# A minibinder against a DUF1934 domain-containing protein from Dubosiella newyorkensis

Target sequence: MTHVIVLKNLKNDEIVFQGNGEMIIEENGNWKISFQDRSRTFHYAFEEPRYVMDHKTDMAVHLEFDENEEKNGWIETVYGRIDVQVKTRFLQVMKDAIEFAYTLSIHGEEETFHFRLEYTKRSDEVCKQ

Starting binder: MSLKERVEEALKAVREMIRELEELEESGEITEEQREALEIARREYGALMLALVEMMMSGEEDQ

Co-folded model of the target and the binder:
Amino acid sequence: MTHVIVLKNLKNDEIVFQGNGEMIIEENGNWKISFQDRSRTFHYAFEEPRYVMDHKTDMAVHLEFDENEEKNGWIETVYGRIDVQVKTRFLQVMKDAIEFAYTLSIHGEEETFHFRLEYTKRSDEVCKQ
Amino acid sequence: MSLKERVEEALKAVREMIRELEELEESGEITEEQREALEIARREYGALMLALVEMMMSGEEDQ
């Protein structure tokens, strides 16, 4: 079902993506969202308490989030594939959004991330290009 | 040269350095100084990969 998607980087207040995406909501409350622009494909899945992110450009990033335990993800480029440790700081699930903050670690180097993914059902808007 | 391209160039160079040092480690020929260099190179590789991830999540929306 088509939704209006906004992915916002809350560390720097930048809009990463804004447009239409497709959302599948399961009876148990789990969901999947897919959206893309010219160069990037984004997939998100919520399977409580797991939250999964897959991004694809000329590189691929797979992250799994769980507030209860550190998870492993991976990054793949033409320069190699490397596992990454994913420490979830929090996941906040709201009616039409999920806010998530996490730390990635590779070989002792760390970086923090904080995003909000908004998804509101589109009932009467025509698809825009 | 863009910042992304600079990071990719550095990543290629660091990966080559790691490969060379790991060969010395496997052969038992690595010195203590080279082990320290290998540790540093691995951390730099990690930092460069994280920088690419951060750039992927920038606001590049259209051409």

All structures were computed, and every gain, loss or tie in binding was a prediction rather than a measurement.

## Helix 2 beside target H107 and E109

The R43→K mutant showed no gain and no loss in predicted binding against the starting design, which served as the first reference. In binder helix 2, R43 lay against target E109 and formed a salt bridge with it. Lysine kept the contact and the positive charge but not the bridge, suggesting that this particular pairing was dispensable. R43 stayed.

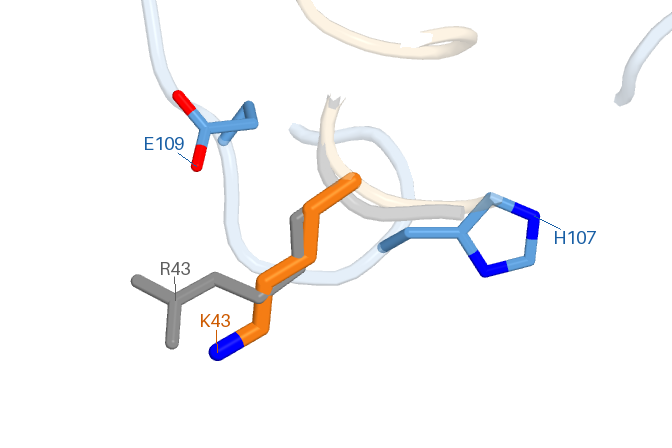
R43→K near target H107 and E109, with the old side chain in gray, the new one in orange and target residues in blue. In every panel, a dashed line is a polar contact in that particular model; the text counts only contacts that most of the models share.

With Y45→E, the predicted engagement with the target intensified, and this mutant became the reference. The helix 2 tyrosine had touched target I82 and hydrogen-bonded to the backbone of target Y79. Glutamate kept only the I82 contact, while far away in the binder's tail, G59 gained a backbone hydrogen bond to target E14. The local contacts did not explain the gain, though a smaller, more flexible side chain may have let the helix settle better.

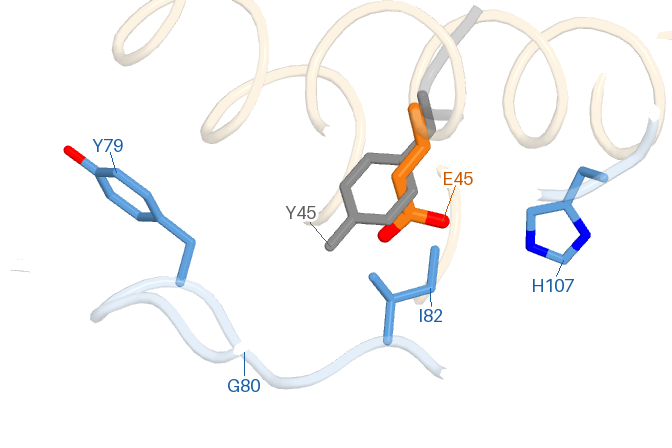
Y45→E with target Y79, G80, I82 and H107.

## Helix 1 and the far end of helix 2

Incorporating E8→L, M56→V and E61→P together reduced predicted affinity, and the reference was unchanged. In helix 1, L8 still met target Y79 and removed a negative charge from beside target D58. At the end of helix 2, M56 had reached target H55, T57, M59 and V61 and made a backbone hydrogen bond to target R40; valine lost V61 and that bond. In the tail, P61 only grazed target R40, which glutamate had lain against, and binder L11 picked up target T77. No one substitution could be blamed.

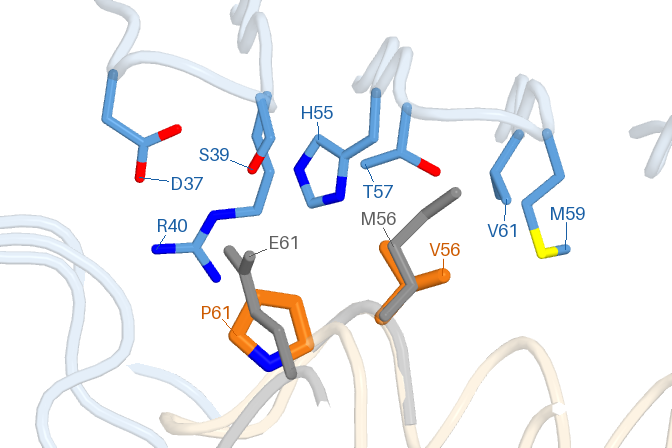
M56→V and E61→P with target R40, H55, T57, M59 and V61.

The mutant combining R15→H, A47→S and M56→V was predicted to bind less well and was dropped. In helix 1, H15 still touched target Y79 but lacked arginine's hydrogen bond to that residue's backbone and its contact with target G80. S47 met target E109 as alanine had. V56 kept the backbone bond to target R40 but otherwise reached only target M59, and binder G59 lost its bond to target E14. The shorter side chains at 15 and 56 were both plausible causes, but their effects could not be separated.

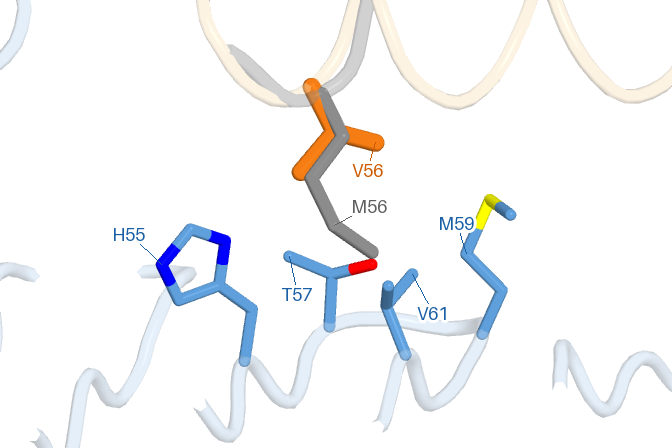
M56→V with target H55, T57, M59 and V61.

L52→I weakened the modelled engagement and was not kept. Both side chains rested against target M59 from helix 2, and binder M56 even gained a contact with target K56, so the contacts gave no reason for the decline. Isoleucine branches close to the backbone and may have fitted this helical site less comfortably than leucine.

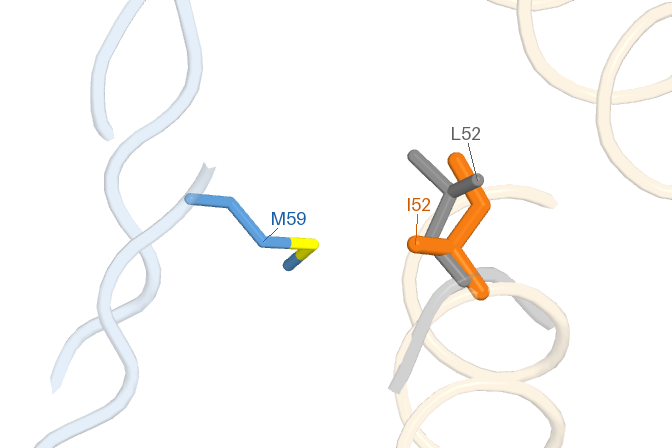
L52→I beside target M59.

## The tail and the rim of the interface

Introducing G59→H left predicted affinity about where it was, so glycine stayed. The backbone hydrogen bond from this tail position to target E14 gave way to glancing contacts with target E14, I15, V16 and R40. Elsewhere, binder E45 gained a hydrogen bond to target H107, and binder E60 came close to the like-charged target D37. These shifts may have cancelled, or the tail may have mattered little.

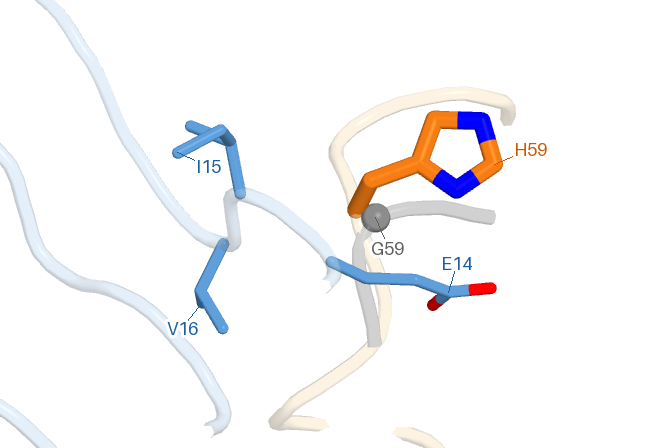
G59→H with target E14, I15 and V16.

The R43→Y mutant was a weaker binder in the predictions and was set aside. Tyrosine lay against target E109 as arginine had, and binder E45 again bonded to target H107. Since lysine had been tolerated, the likely preference was for a flexible, positively charged side chain beside this acidic residue.

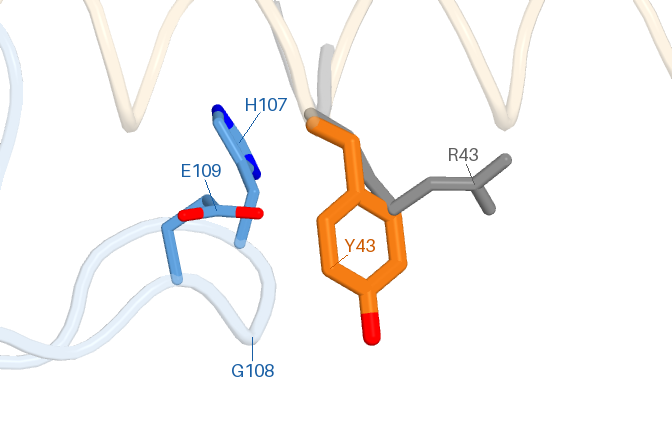
R43→Y with target H107, G108 and E109.

After E60→Q, computed engagement held roughly steady, and the reference stood. The tail glutamate had sat near target E14, a pairing of like charges, whereas glutamine made no lasting contact. Binder G59 also lost its backbone bond to target E14, which may have offset any relief from repulsion.

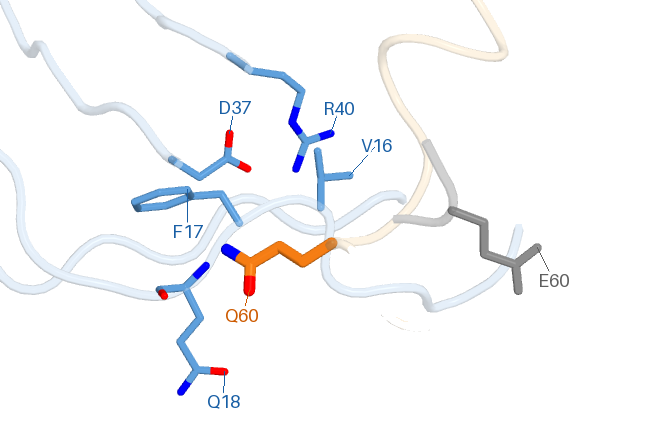
E60→Q with target V16, F17, Q18, D37 and R40, the old binder laid onto the new pose.

Substituting R19→G made no real difference to predicted affinity and was not carried forward. Neither residue at this helix 1 position had a stable contact with the target. Glycine generally destabilizes helices, but no such cost was apparent here.

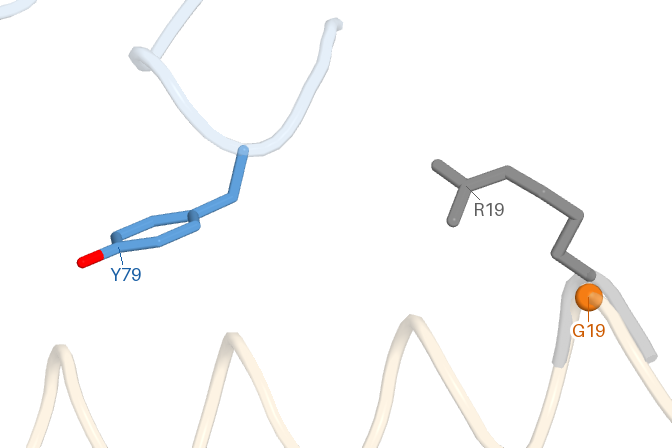
R19→G with target Y79.

## The binding faces of the two helices

The M56→F mutant was expected to bind the target more weakly and was discarded. Phenylalanine retained the backbone bond to target R40 and the contacts with target H55 and T57. It also leaned on target R40 and F42, but gave up target M59 and V61. The rigid ring apparently could not follow methionine into that hydrophobic patch, and its new neighbors did not compensate.

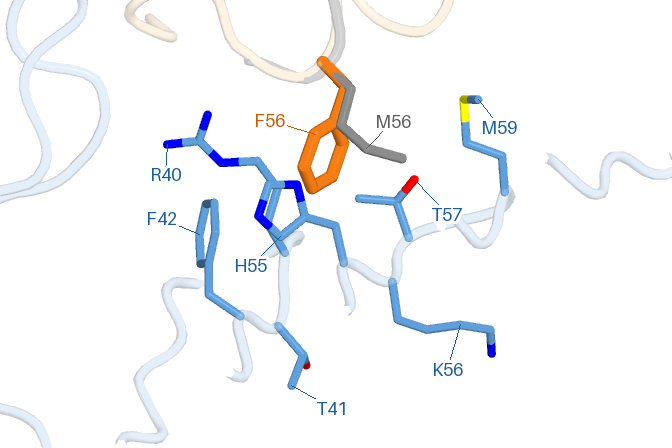
M56→F with target R40, F42, H55, T57 and M59.

With E8→L, M49→A and E61→P combined, predicted engagement strengthened, and all three entered the reference. L8 kept target Y79 without the charge repulsion from target D58, and P61 only brushed target D37 and R40. In helix 2, M49 had spanned target I75, T77 and I82, whereas alanine touched I82 alone. Around it, binder L11 reached target I82, binder R15 added a hydrogen bond to the backbone of target R81, and binder E45 bonded to target H107.

Removing methionine's bulk may have let both helices draw closer. E8→L and E61→P had earlier fared worse alongside M56→V, which made M49→A a tempting explanation, but it was never tried alone.

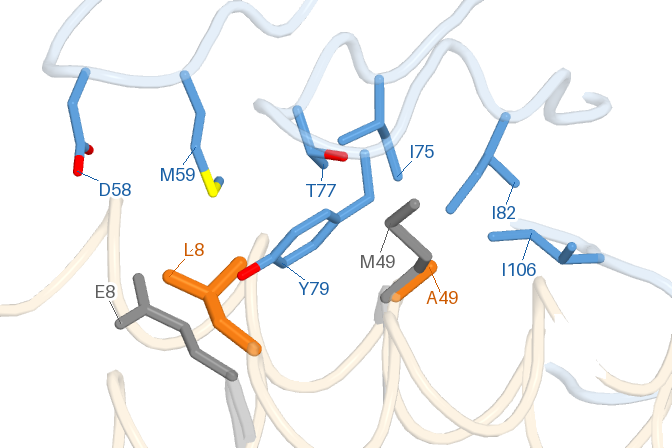
M49→A and E8→L with target D58, I75, T77, Y79 and I82.

Incorporating R15→P sharply reduced predicted affinity, and arginine was retained. R15 had hydrogen-bonded to the backbones of target Y79 and R81 and lain along Y79 and G80; proline held none of these. Binder L8 shifted from target Y79 to T77, binder V53 gained target L104, and binder D62 lost a salt bridge to target R38. Proline probably did double harm, removing an anchor and distorting helix 1, since it has no backbone NH to donate.

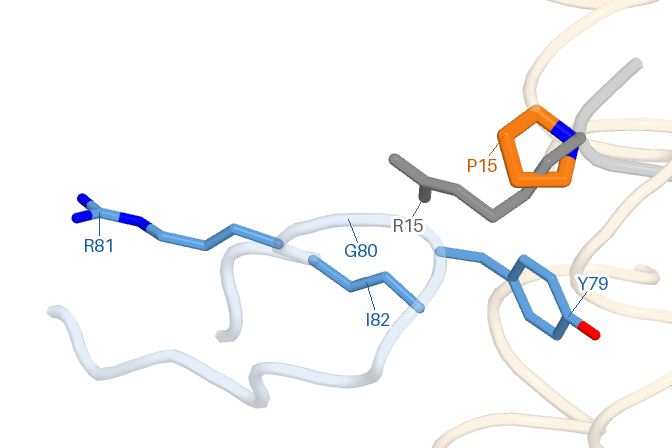
R15→P with target Y79, G80, R81 and I82.

The L50→V mutant bound less well in the model and went no further. From the middle of helix 2, leucine had covered target L104 and I106 and the stretch from E109 to E111. Valine reached only E111. Binder V53 gained target L104, while binder E54 lost contact with target E111. The shorter side chain seemed unable to bury the hydrophobic surface that leucine had covered.

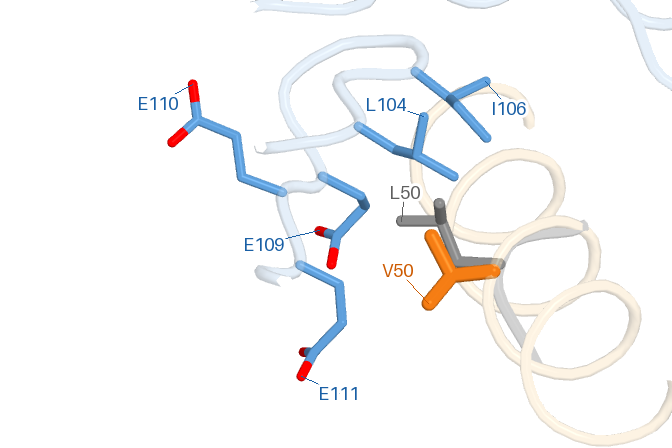
L50→V with target L104, I106, E109, E110 and E111.

Under L11→T, E45→A and M57→V together, computed engagement fell steeply, leaving the reference as it was. T11 and A45 both lost target I82, and A45 could not hydrogen-bond to target H107. At the end of helix 2, V57 kept target F115 but lost methionine's contact with target H55. Binder R15 also let go of target Y79 and G80, although binder E9 gained a hydrogen bond to Y79. The losses were too widespread to assign to one substitution.

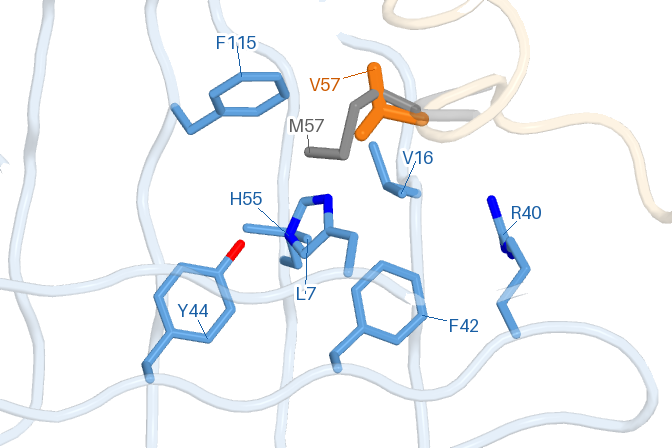
M57→V with target L7, Y44, H55 and F115.

## Along helix 2

R43→Y, repeated on the current reference, again lowered predicted affinity and was left out. Tyrosine kept the contact with target E109 but not arginine's salt bridge. Binder K4 and E45 gained contacts with target M59 and H107, respectively, while binder R15 lost target G80 and binder D62 lost its bridge to target R38. Lysine had also lacked the E109 bridge without penalty, so charge or flexibility remained the likelier explanation.

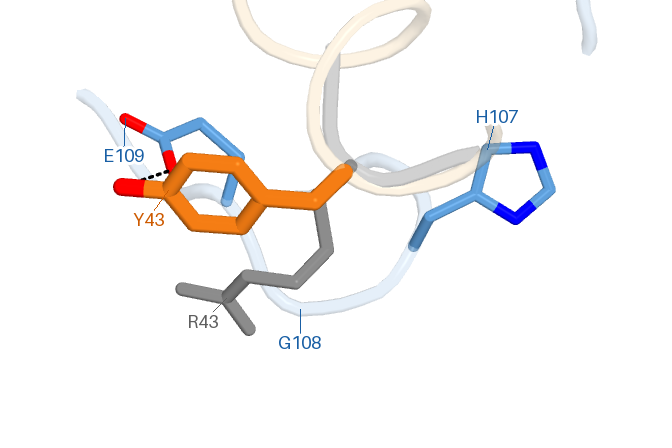
R43→Y on the later reference, with target H107, G108 and E109.

The V53→I mutant was predicted to bind better and became the reference. Valine had sat against target I75 and F113, and isoleucine kept both while extending to target L104. Binder M56 and M57 gained target A60 and M53, respectively, although the M56 backbone bond to target R40 and the bridge from binder D62 to target R38 disappeared. The extra carbon plausibly filled spare room in a hydrophobic pocket.

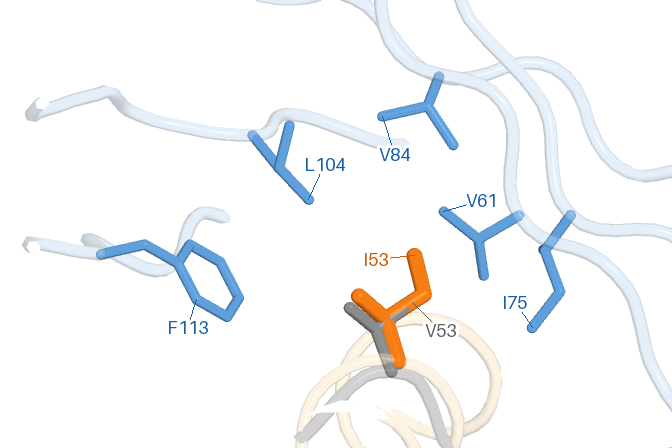
V53→I with target V61, I75, V84, L104 and F113.

With M56→V alone, modelled engagement stayed about level, and methionine was kept. Valine held target M59 and V61 but lost H55 and A60. Binder I53 spread to target V61, while binder R43 lost contact with target E109. The larger I53 may have helped cover the patch. Because the background had changed, this result did not settle valine's part in the earlier combined mutants.

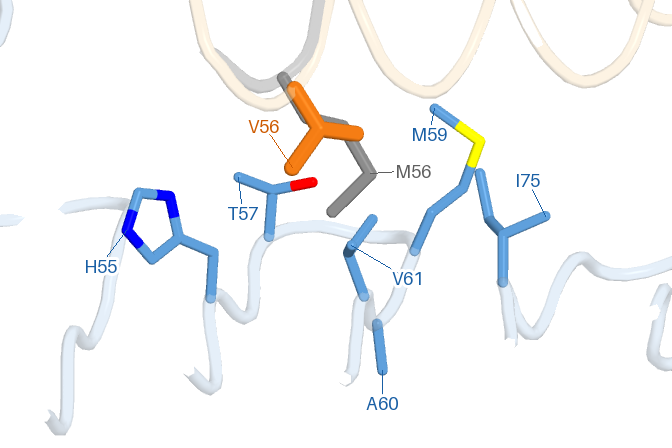
M56→V with target H55, M59, A60, V61 and I75.

Incorporating E45→F decreased predicted affinity, so glutamate remained. Phenylalanine touched target I82 and H107 but could not make glutamate's hydrogen bond to H107. Binder L8 gained target M59, while binder R15 lost its close fit against target Y79 and binder M56 lost target H55. Tyrosine had also done worse than glutamate, suggesting that an aromatic ring suited this site poorly.

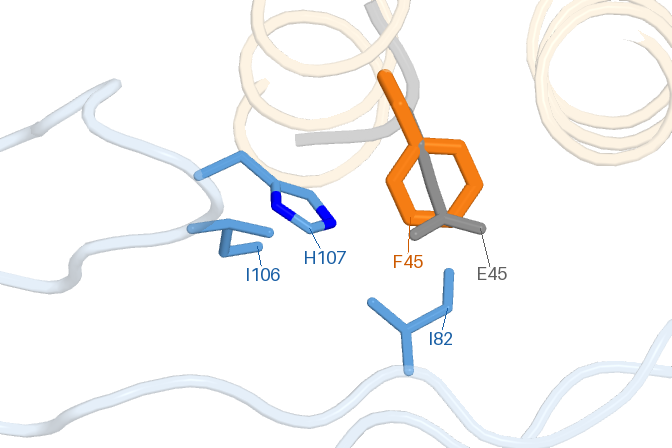
E45→F with target I82, I106 and H107.

## The whole interface

The best design carried E8→L, Y45→E, M49→A, V53→I and E61→P. It was predicted to bind far better than the starting design, with a confidently modelled interface.

Final binder: MSLKERVLEALKAVREMIRELEELEESGEITEEQREALEIARREEGALALALIEMMMSGEPDQ

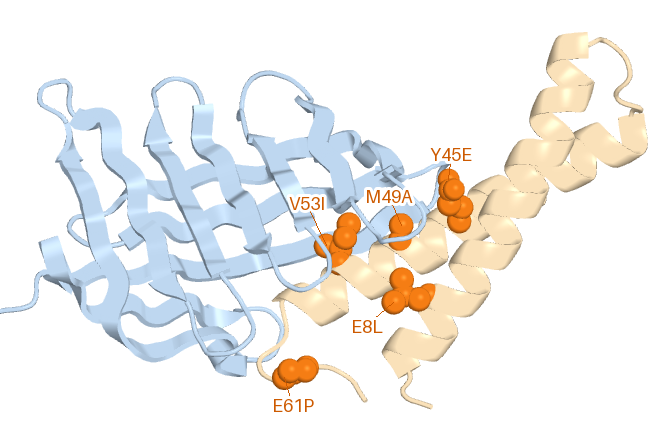
The final complex, with the target in pale blue, the binder in pale orange and the side chains that differ from the start as orange spheres.

The predictions favored an aliphatic core along binder helix 2: leucine at 50 over target L104 and I106, leucine at 52 against target M59, and isoleucine at 53 among target I75, L104 and F113. Position 56 took methionine, or valine once I53 was present, beside target M59 and V61. Binder M57 covered target M53, H55 and F115, though it was never changed alone.

Around this core, the predictions favored arginine or lysine at binder position 43 near target E109, and glutamate at 45 near target H107. In helix 1, R15 appeared to anchor the binder to the backbone of target Y79 and R81, with L8 and L11 covering target Y79, T77 and I82. Binder L8, A49 and P61 were supported only as a set, while positions 19, 59 and 60 tolerated the substitutions tried.

The substitutions to avoid, by these predictions, were aromatic rings at binder positions 43, 45 and 56, valine at 50, isoleucine at 52, the combined shortening of 11, 45 and 57, and proline at 15.